Researcher: The target is a sigma-70 family RNA polymerase sigma factor from Eubacteriales: MTYSEKKAWLSRYQISLKREKVLEDEIEVLRSRACRVTPALTGMPGGPSDGQSLPRAVESIQQAQQDLRDQIAQCESIRREIVEVIAHQVTDPLDNEILCRRYLCGQKWEKIAVELNYAYQYVCQRHKRAIAKLLIESYIDQR

The starting design is a 64-residue minibinder: SMSAREREEAEDELEEKILVALVELGRRSPEMRRDALRVLAIADSGDYPAFFREAGRFFRRWVQ

A model of the two together, with the target as the first chain:
């Protein structure tokens, strides 16, 4: 794997959290629509499409909640893979902390440098060297 | 003109802007939401070049 491919693999968790956010927002939109459904005769046989019927709104919310639960489980699975790689392969405590803050906590480089009390460029340099040493293909092949 | 470090920093900044924009645009319509979820799921596969390519297609489709 190239350096860029390793970064992409590690970035999967933070991106998965964005997908979770989109699903959370979907539920909020669906609930707002359900609260605003005009009183109408729902369930009328053979009537015009009632595209906003309350039973269908409830089913849509329930499906979105299930999709969110599935996404949360996927986020946790991705997180565990990344934690396992960092815990077993990154023995230097500073490099370990930098990678955890970046790829598990989603911290920006500036925040990492300030909180660890190191120069920004030094943190970036350590990050590059730590990523280059990772054996992600070996992990994937053995899991 | 840009060093390798400066290019990487620009790519990281672009990635963050893309992620924020996908979340925000996903609120606007069910169609945009489904498409944003599709693009975000590509990153789950680890195919980052495909993620940037499909994000570009997303913005061309919905933003202009």
């Amino acid at each position: 794997m190239t350096y860029s491919e390793k970064k992409a693999w590690l970035s999967r968790y933070q991106i998965s959290l964005k997908r979770e956010k989109v699903l959370e927002d979907e539920i909020e939109v669906l609930r707002s629509r359900a609260c605003r459904v005009t009183p109408a005769l729902t369930g009328m046989p053979g009537g015009p499409s009632d595209g906003q019927s309350l039973p269908r709104a409830v089913e849509s919310i329930q499906q979105a909640q299930q999709d969110l639960r599935d996404q949360i489980a996927q986020c946790e699975s991705i997180r565990r893979e990344i934690v396992e790689v960092i815990a077993h392969q990154v023995t230097d405590p500073l490099d370990n902390e930098i990678l955890c803050r970046r790829y598990l906590c989603g911290q920006k480089w500036e925040k990492i440098a300030v909180e660890l009390n190191y120069a920004y460029q030094y943190v970036c340099q350590r990050h590059k060297r730590a990523i280059a040493k990772l054996l992600i293909e070996s992990y994937i092949d053995q899991r | 003109s840009m060093s390798a470090r400066e290019r990487e920093e620009a790519e990281d900044e672009l990635e963050e802007k893309i992620l924020v924009a996908l979340v925000e645009l996903g609120r606007r319509s069910p169609e945009m939401r489904r498409d944003a979820l599709r693009v975000l799921a590509i990153a789950d596969s680890g195919d980052y070049p495909a993620f940037f390519r499909e994000a570009g297609r997303f913005f061309r489709r919905w933003v202009q």

What is the site like?

Modeller: It is mostly helical, with basic target residues such as K7, K18, R19, R102 and K108, acidic D25 and E26, and hydrophobic or aromatic I15, V22, Y3, W109 and Y120. All structures and binding effects here are computed, not measured.

Researcher: Does binding rise after R5E in the binder?

Modeller: Yes, predicted binding rises. The starting design has no reliable placement, whereas this variant docks with E5, in helix 1, grazing target Q125 and K128. Removing a positive charge there may ease repulsion. This becomes the parent sequence, the one further changes build on.

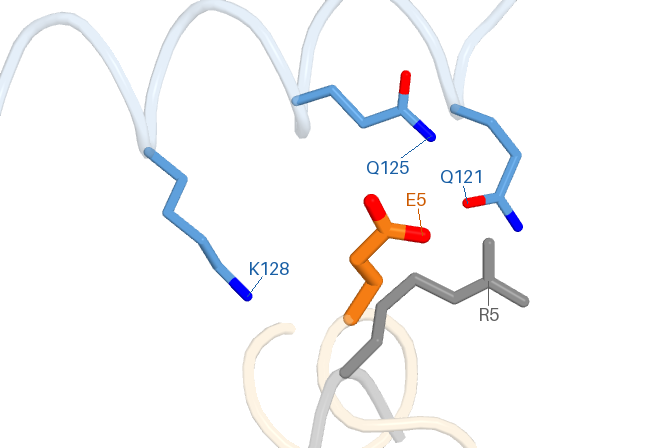
R5E is shown with the old side chain gray, the new one orange, and target Q121, Q125 and K128 blue. In every panel, a dashed line is a polar contact in that particular model; the text counts only contacts that most of the models share.

Researcher: What's the effect of E8D/R33K?

Modeller: Negative, as predicted. The shorter D8 leaves target Y3 and K7 for K128, while K33, in helix 2, keeps arginine's contacts with target V22 and E26. Position 8 seems the likelier cause.

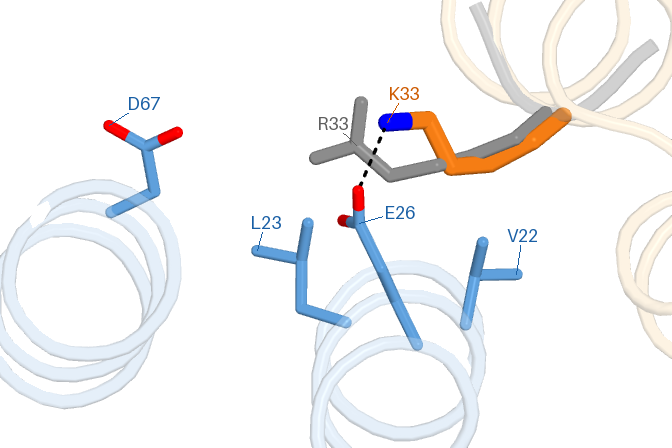
R33K is shown with target V22 and E26.

Researcher: Does E5N/D44Y outperform the parent sequence?

Modeller: No, it is predicted to underperform. N5 hydrogen-bonds to target Q121. In helix 2, Y44 trades a salt bridge with target R19 for packing against I15 and I78, while binder L37 and L40 lose contacts. Either change could be responsible.

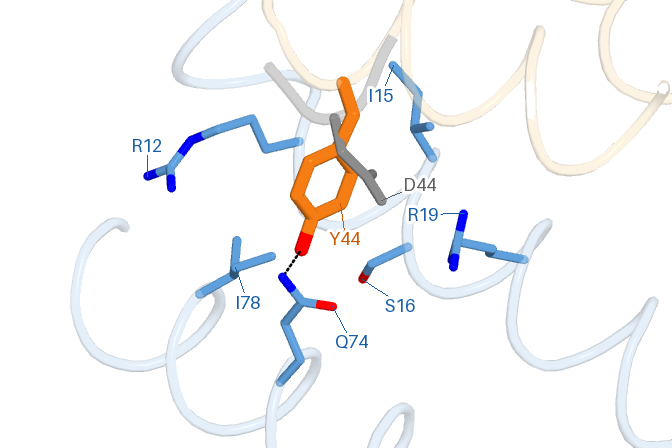
D44Y is shown with target I15, R19, Q74 and I78.

Researcher: Does binding rise after V20D/A41D?

Modeller: Yes, predicted binding rises sharply. V20 in helix 1 and A41 in helix 2 only skim target K18 and R19, respectively; the aspartates form salt bridges with them. Matching those charges probably helps, and both changes carry forward.

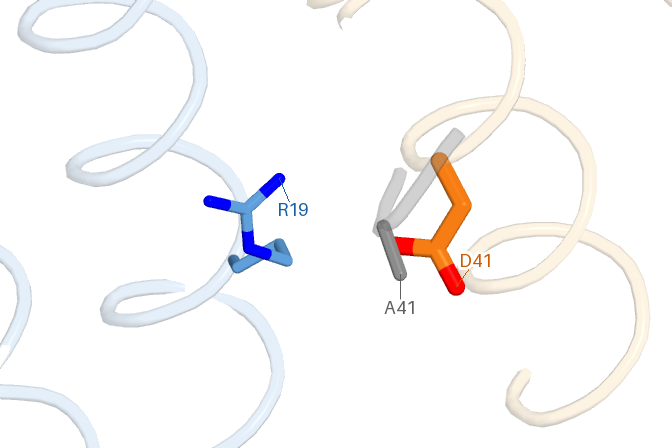
A41D is shown with target R19.

Researcher: What's the effect of D12E/D44A?

Modeller: Strongly positive in the prediction. In helix 1, E12 keeps the bridge to target K7 and, one carbon longer, also reaches R102 and hydrogen-bonds to W109. A44 gives up its bridge to target R19, which binder D41 already serves. Both are kept, though their contributions cannot be separated.

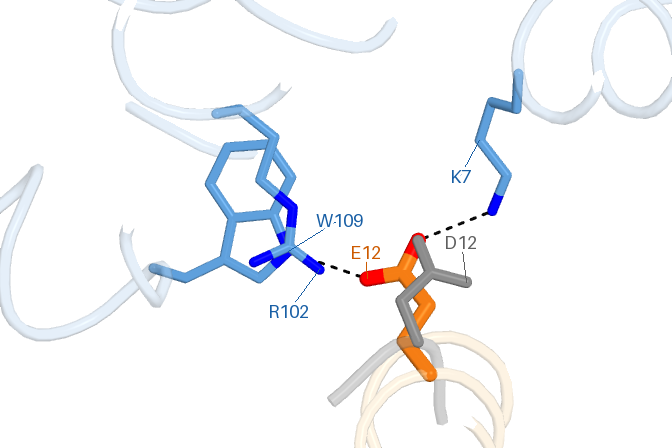
D12E is shown with target K7, R102 and W109.

Researcher: Does E8Q/V23I outperform the parent sequence?

Modeller: No, its predicted binding is far weaker. Neutral Q8 still rests against target Y3 but loses the hydrogen bond to it and the bridge to K7. I23 touches target K18, K21 and V22 as valine does, so suspicion falls on position 8.

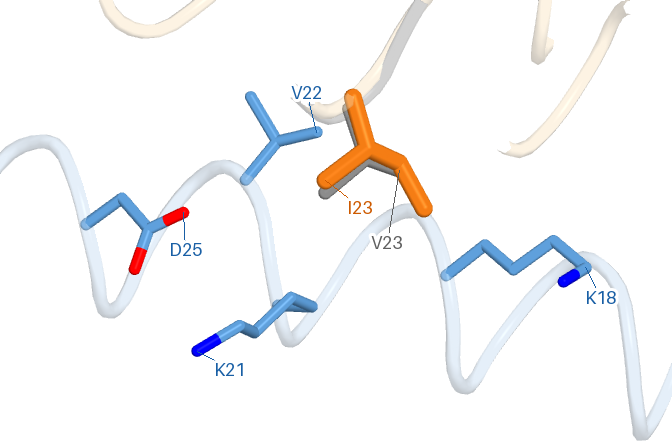
V23I is shown with target K18, K21 and V22.

Researcher: Does binding rise after E8F/G46S?

Modeller: No, modelled binding falls steeply. F8 lies against target Y3 and K7 but cannot supply glutamate's polar bonds. S46 only brushes target A8 and W9, although replacing a loop glycine might strain the binder.

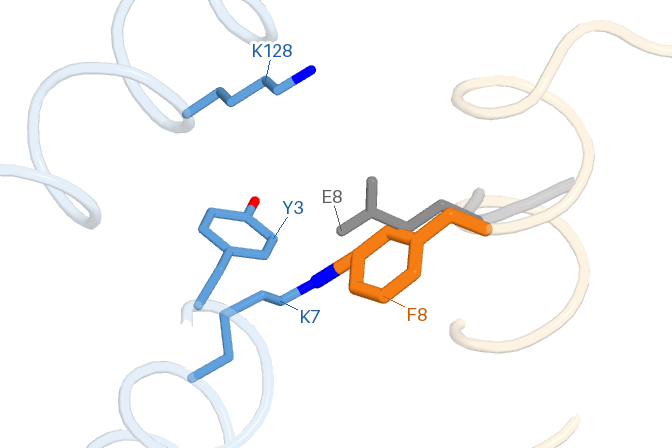
E8F is shown with target Y3, K7 and K128.

Researcher: What's the effect of E9L/L40S?

Modeller: Strongly negative, by prediction. In the parent sequence, E9 hydrogen-bonds to target Y120 and L40 leans on target K18. The variant has no dependable docked position, so its contacts cannot explain the loss.

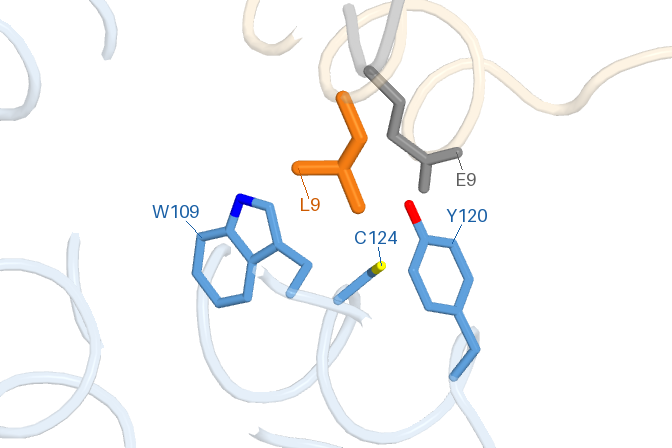
E9L is shown with target W109, Y120 and C124.

Researcher: Does E12Q/R27N outperform the parent sequence?

Modeller: No, it is expected to underperform. Q12 retains the hydrogen bond to target W109 but loses the bridges to K7 and R102. N27 stays against target D25 without arginine's bridges to D25 and E28. Neutral amides seem poor substitutes for these charges.

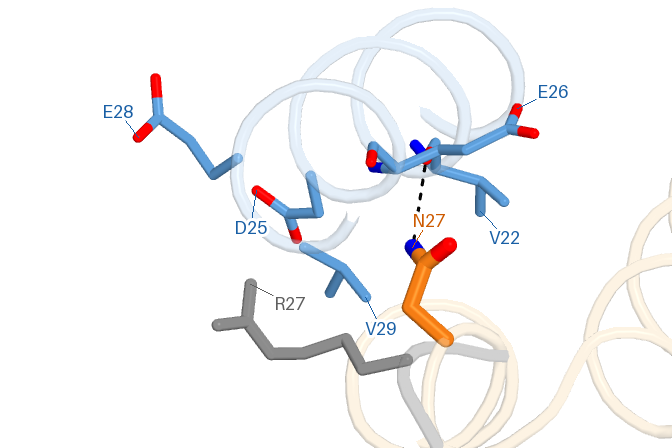
R27N is shown with target V22, D25, E26 and E28.

Researcher: Does binding rise after E13D/L19M?

Modeller: Yes, computed binding rises. In helix 1, E13 has no lasting partner, whereas D13 pairs with target K108. Flexible M19 keeps leucine's contact with target K18 and adds I15. Either could help, and both join the parent sequence.

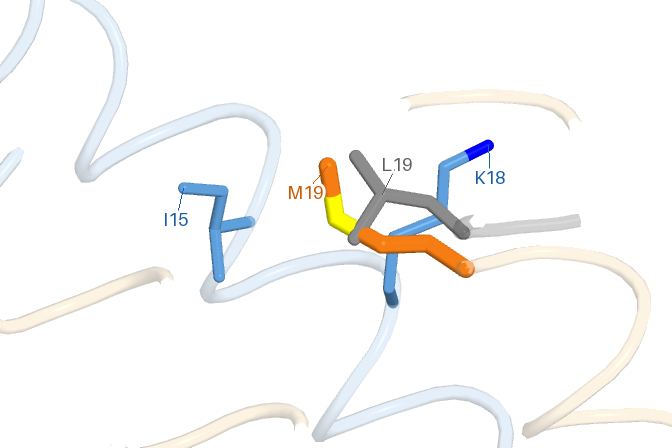
L19M is shown with target I15 and K18.

Researcher: What's the effect of R33K alone?

Modeller: Neutral in the prediction. Lysine preserves the packing against target V22 and E26 and the bridge to E26, which supports E8D as the earlier culprit. The parent sequence keeps R33.

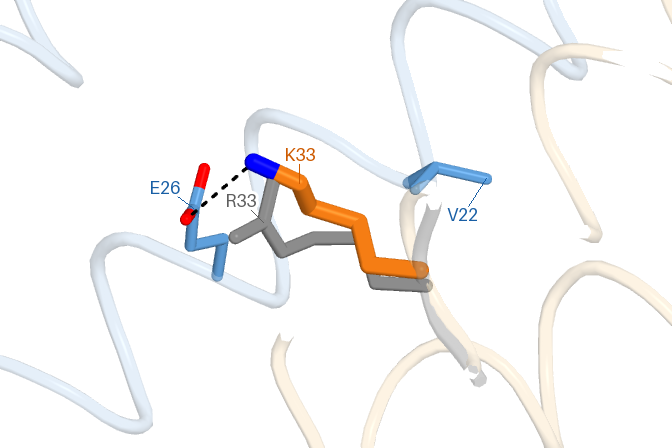
R33K is shown beside target V22 and E26.

Researcher: Does D41F outperform the parent sequence?

Modeller: No, it is predicted to underperform badly. Phenylalanine lies against target R19 where aspartate forms a salt bridge. This single change suggests that packing cannot replace the charge pair.

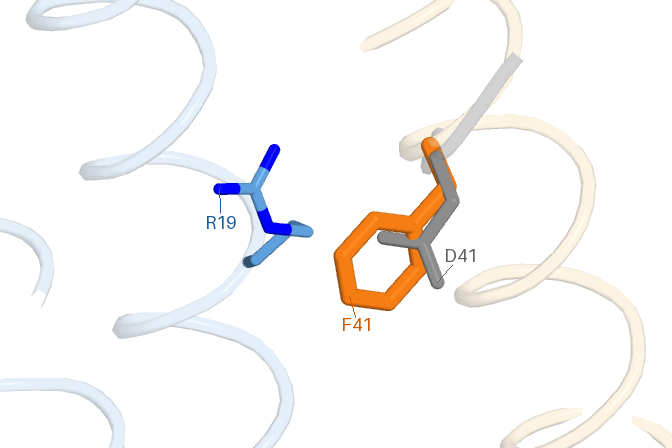
D41F is shown with target R19.

Researcher: Does binding rise after D20E?

Modeller: No, predicted binding stays about flat, and D20 remains. The longer E20 hardly contacts target K18, so that bridge may be dispensable, perhaps because binder E16 also pairs with this lysine.

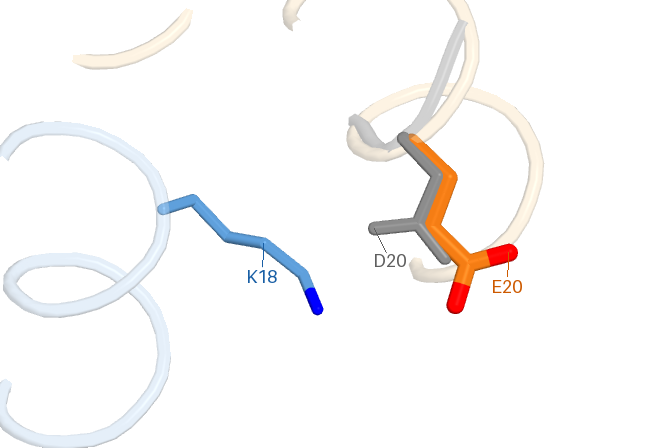
D20E is shown with target K18.

Researcher: What's the effect of E8F alone?

Modeller: Negative, as modelled. The ring touches target Y3 and K7, but the hydrogen bond and salt bridge disappear, as does binder D13's bridge to target K108. Together with the aspartate and glutamine variants, this suggests position 8 needs both charge and reach.

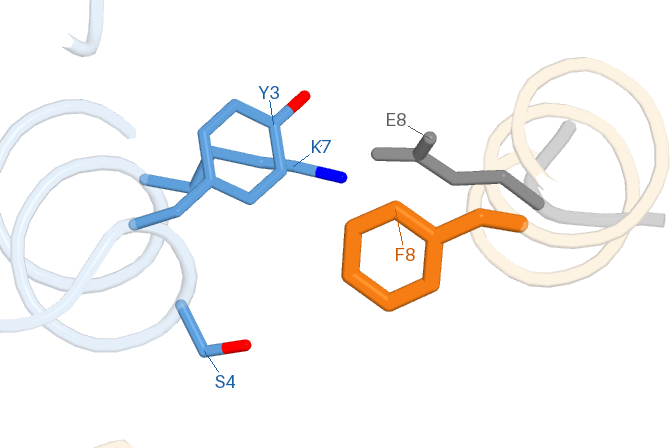
E8F is shown with target Y3, S4 and K7.

Researcher: Does E9H/E12D outperform the parent sequence?

Modeller: No, it underperforms in the prediction. H9 exchanges a hydrogen bond with target Y120 for one with H127. The shorter D12 holds target K7 and W109 but misses R102. Either loss may matter.

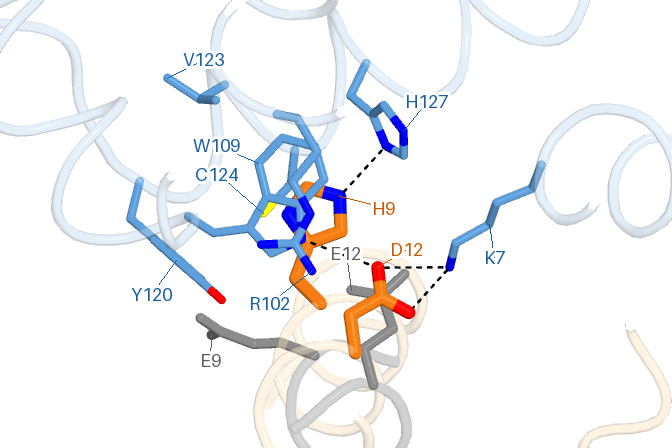
E9H/E12D is shown with target K7, R102, W109, Y120 and H127.

Researcher: Does binding rise after E16V/R33P?

Modeller: No, predicted binding falls a long way. V16 forfeits bridges to target K18 and K108. P33 loses contact with target V22 and the bridge to E26, and proline may also distort helix 2. Neither change can be singled out.

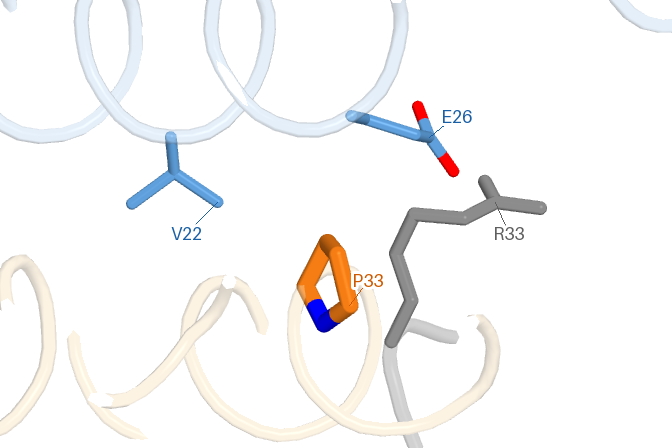
R33P is shown with target V22 and E26.

Researcher: Which design is best overall?

Modeller: R5E/D12E/E13D/L19M/V20D/A41D/D44A has a confidently modelled interface and is predicted to bind far better than the start: SMSAEEREEAEEDLEEKIMDALVELGRRSPEMRRDALRVLDIAASGDYPAFFREAGRFFRRWVQ

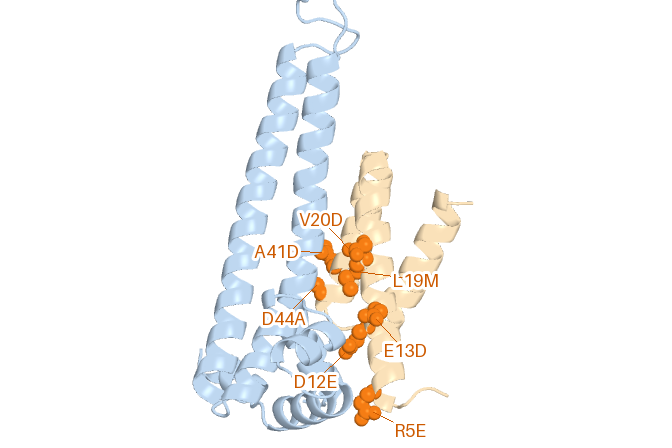
The final complex is shown with the target pale blue, the binder pale orange, and side chains differing from the start as orange spheres.

Researcher: What does this target want from a binder?

Modeller: The predictions favor acids that reach its basic side chains. On helix 1, that means glutamate at 8 for target Y3 and K7, and at 12 for target K7, R102 and W109. On helix 2, it means aspartate at 41 for target R19. Paired changes also support binder E9, D13 and E16, while position 20 accepts either acid. Opposite target D25 and E26, the favored charge reverses: arginine at 27, and arginine or lysine at 33. Binder M19, V23, L37 and L40 supply nonpolar packing around target I15, K18 and V22.

The predictions disfavor arginine at 5 and phenylalanine at 8 or 41. Less directly, they argue against shortening or neutralizing the glutamates at 8 and 12, and against proline at 33.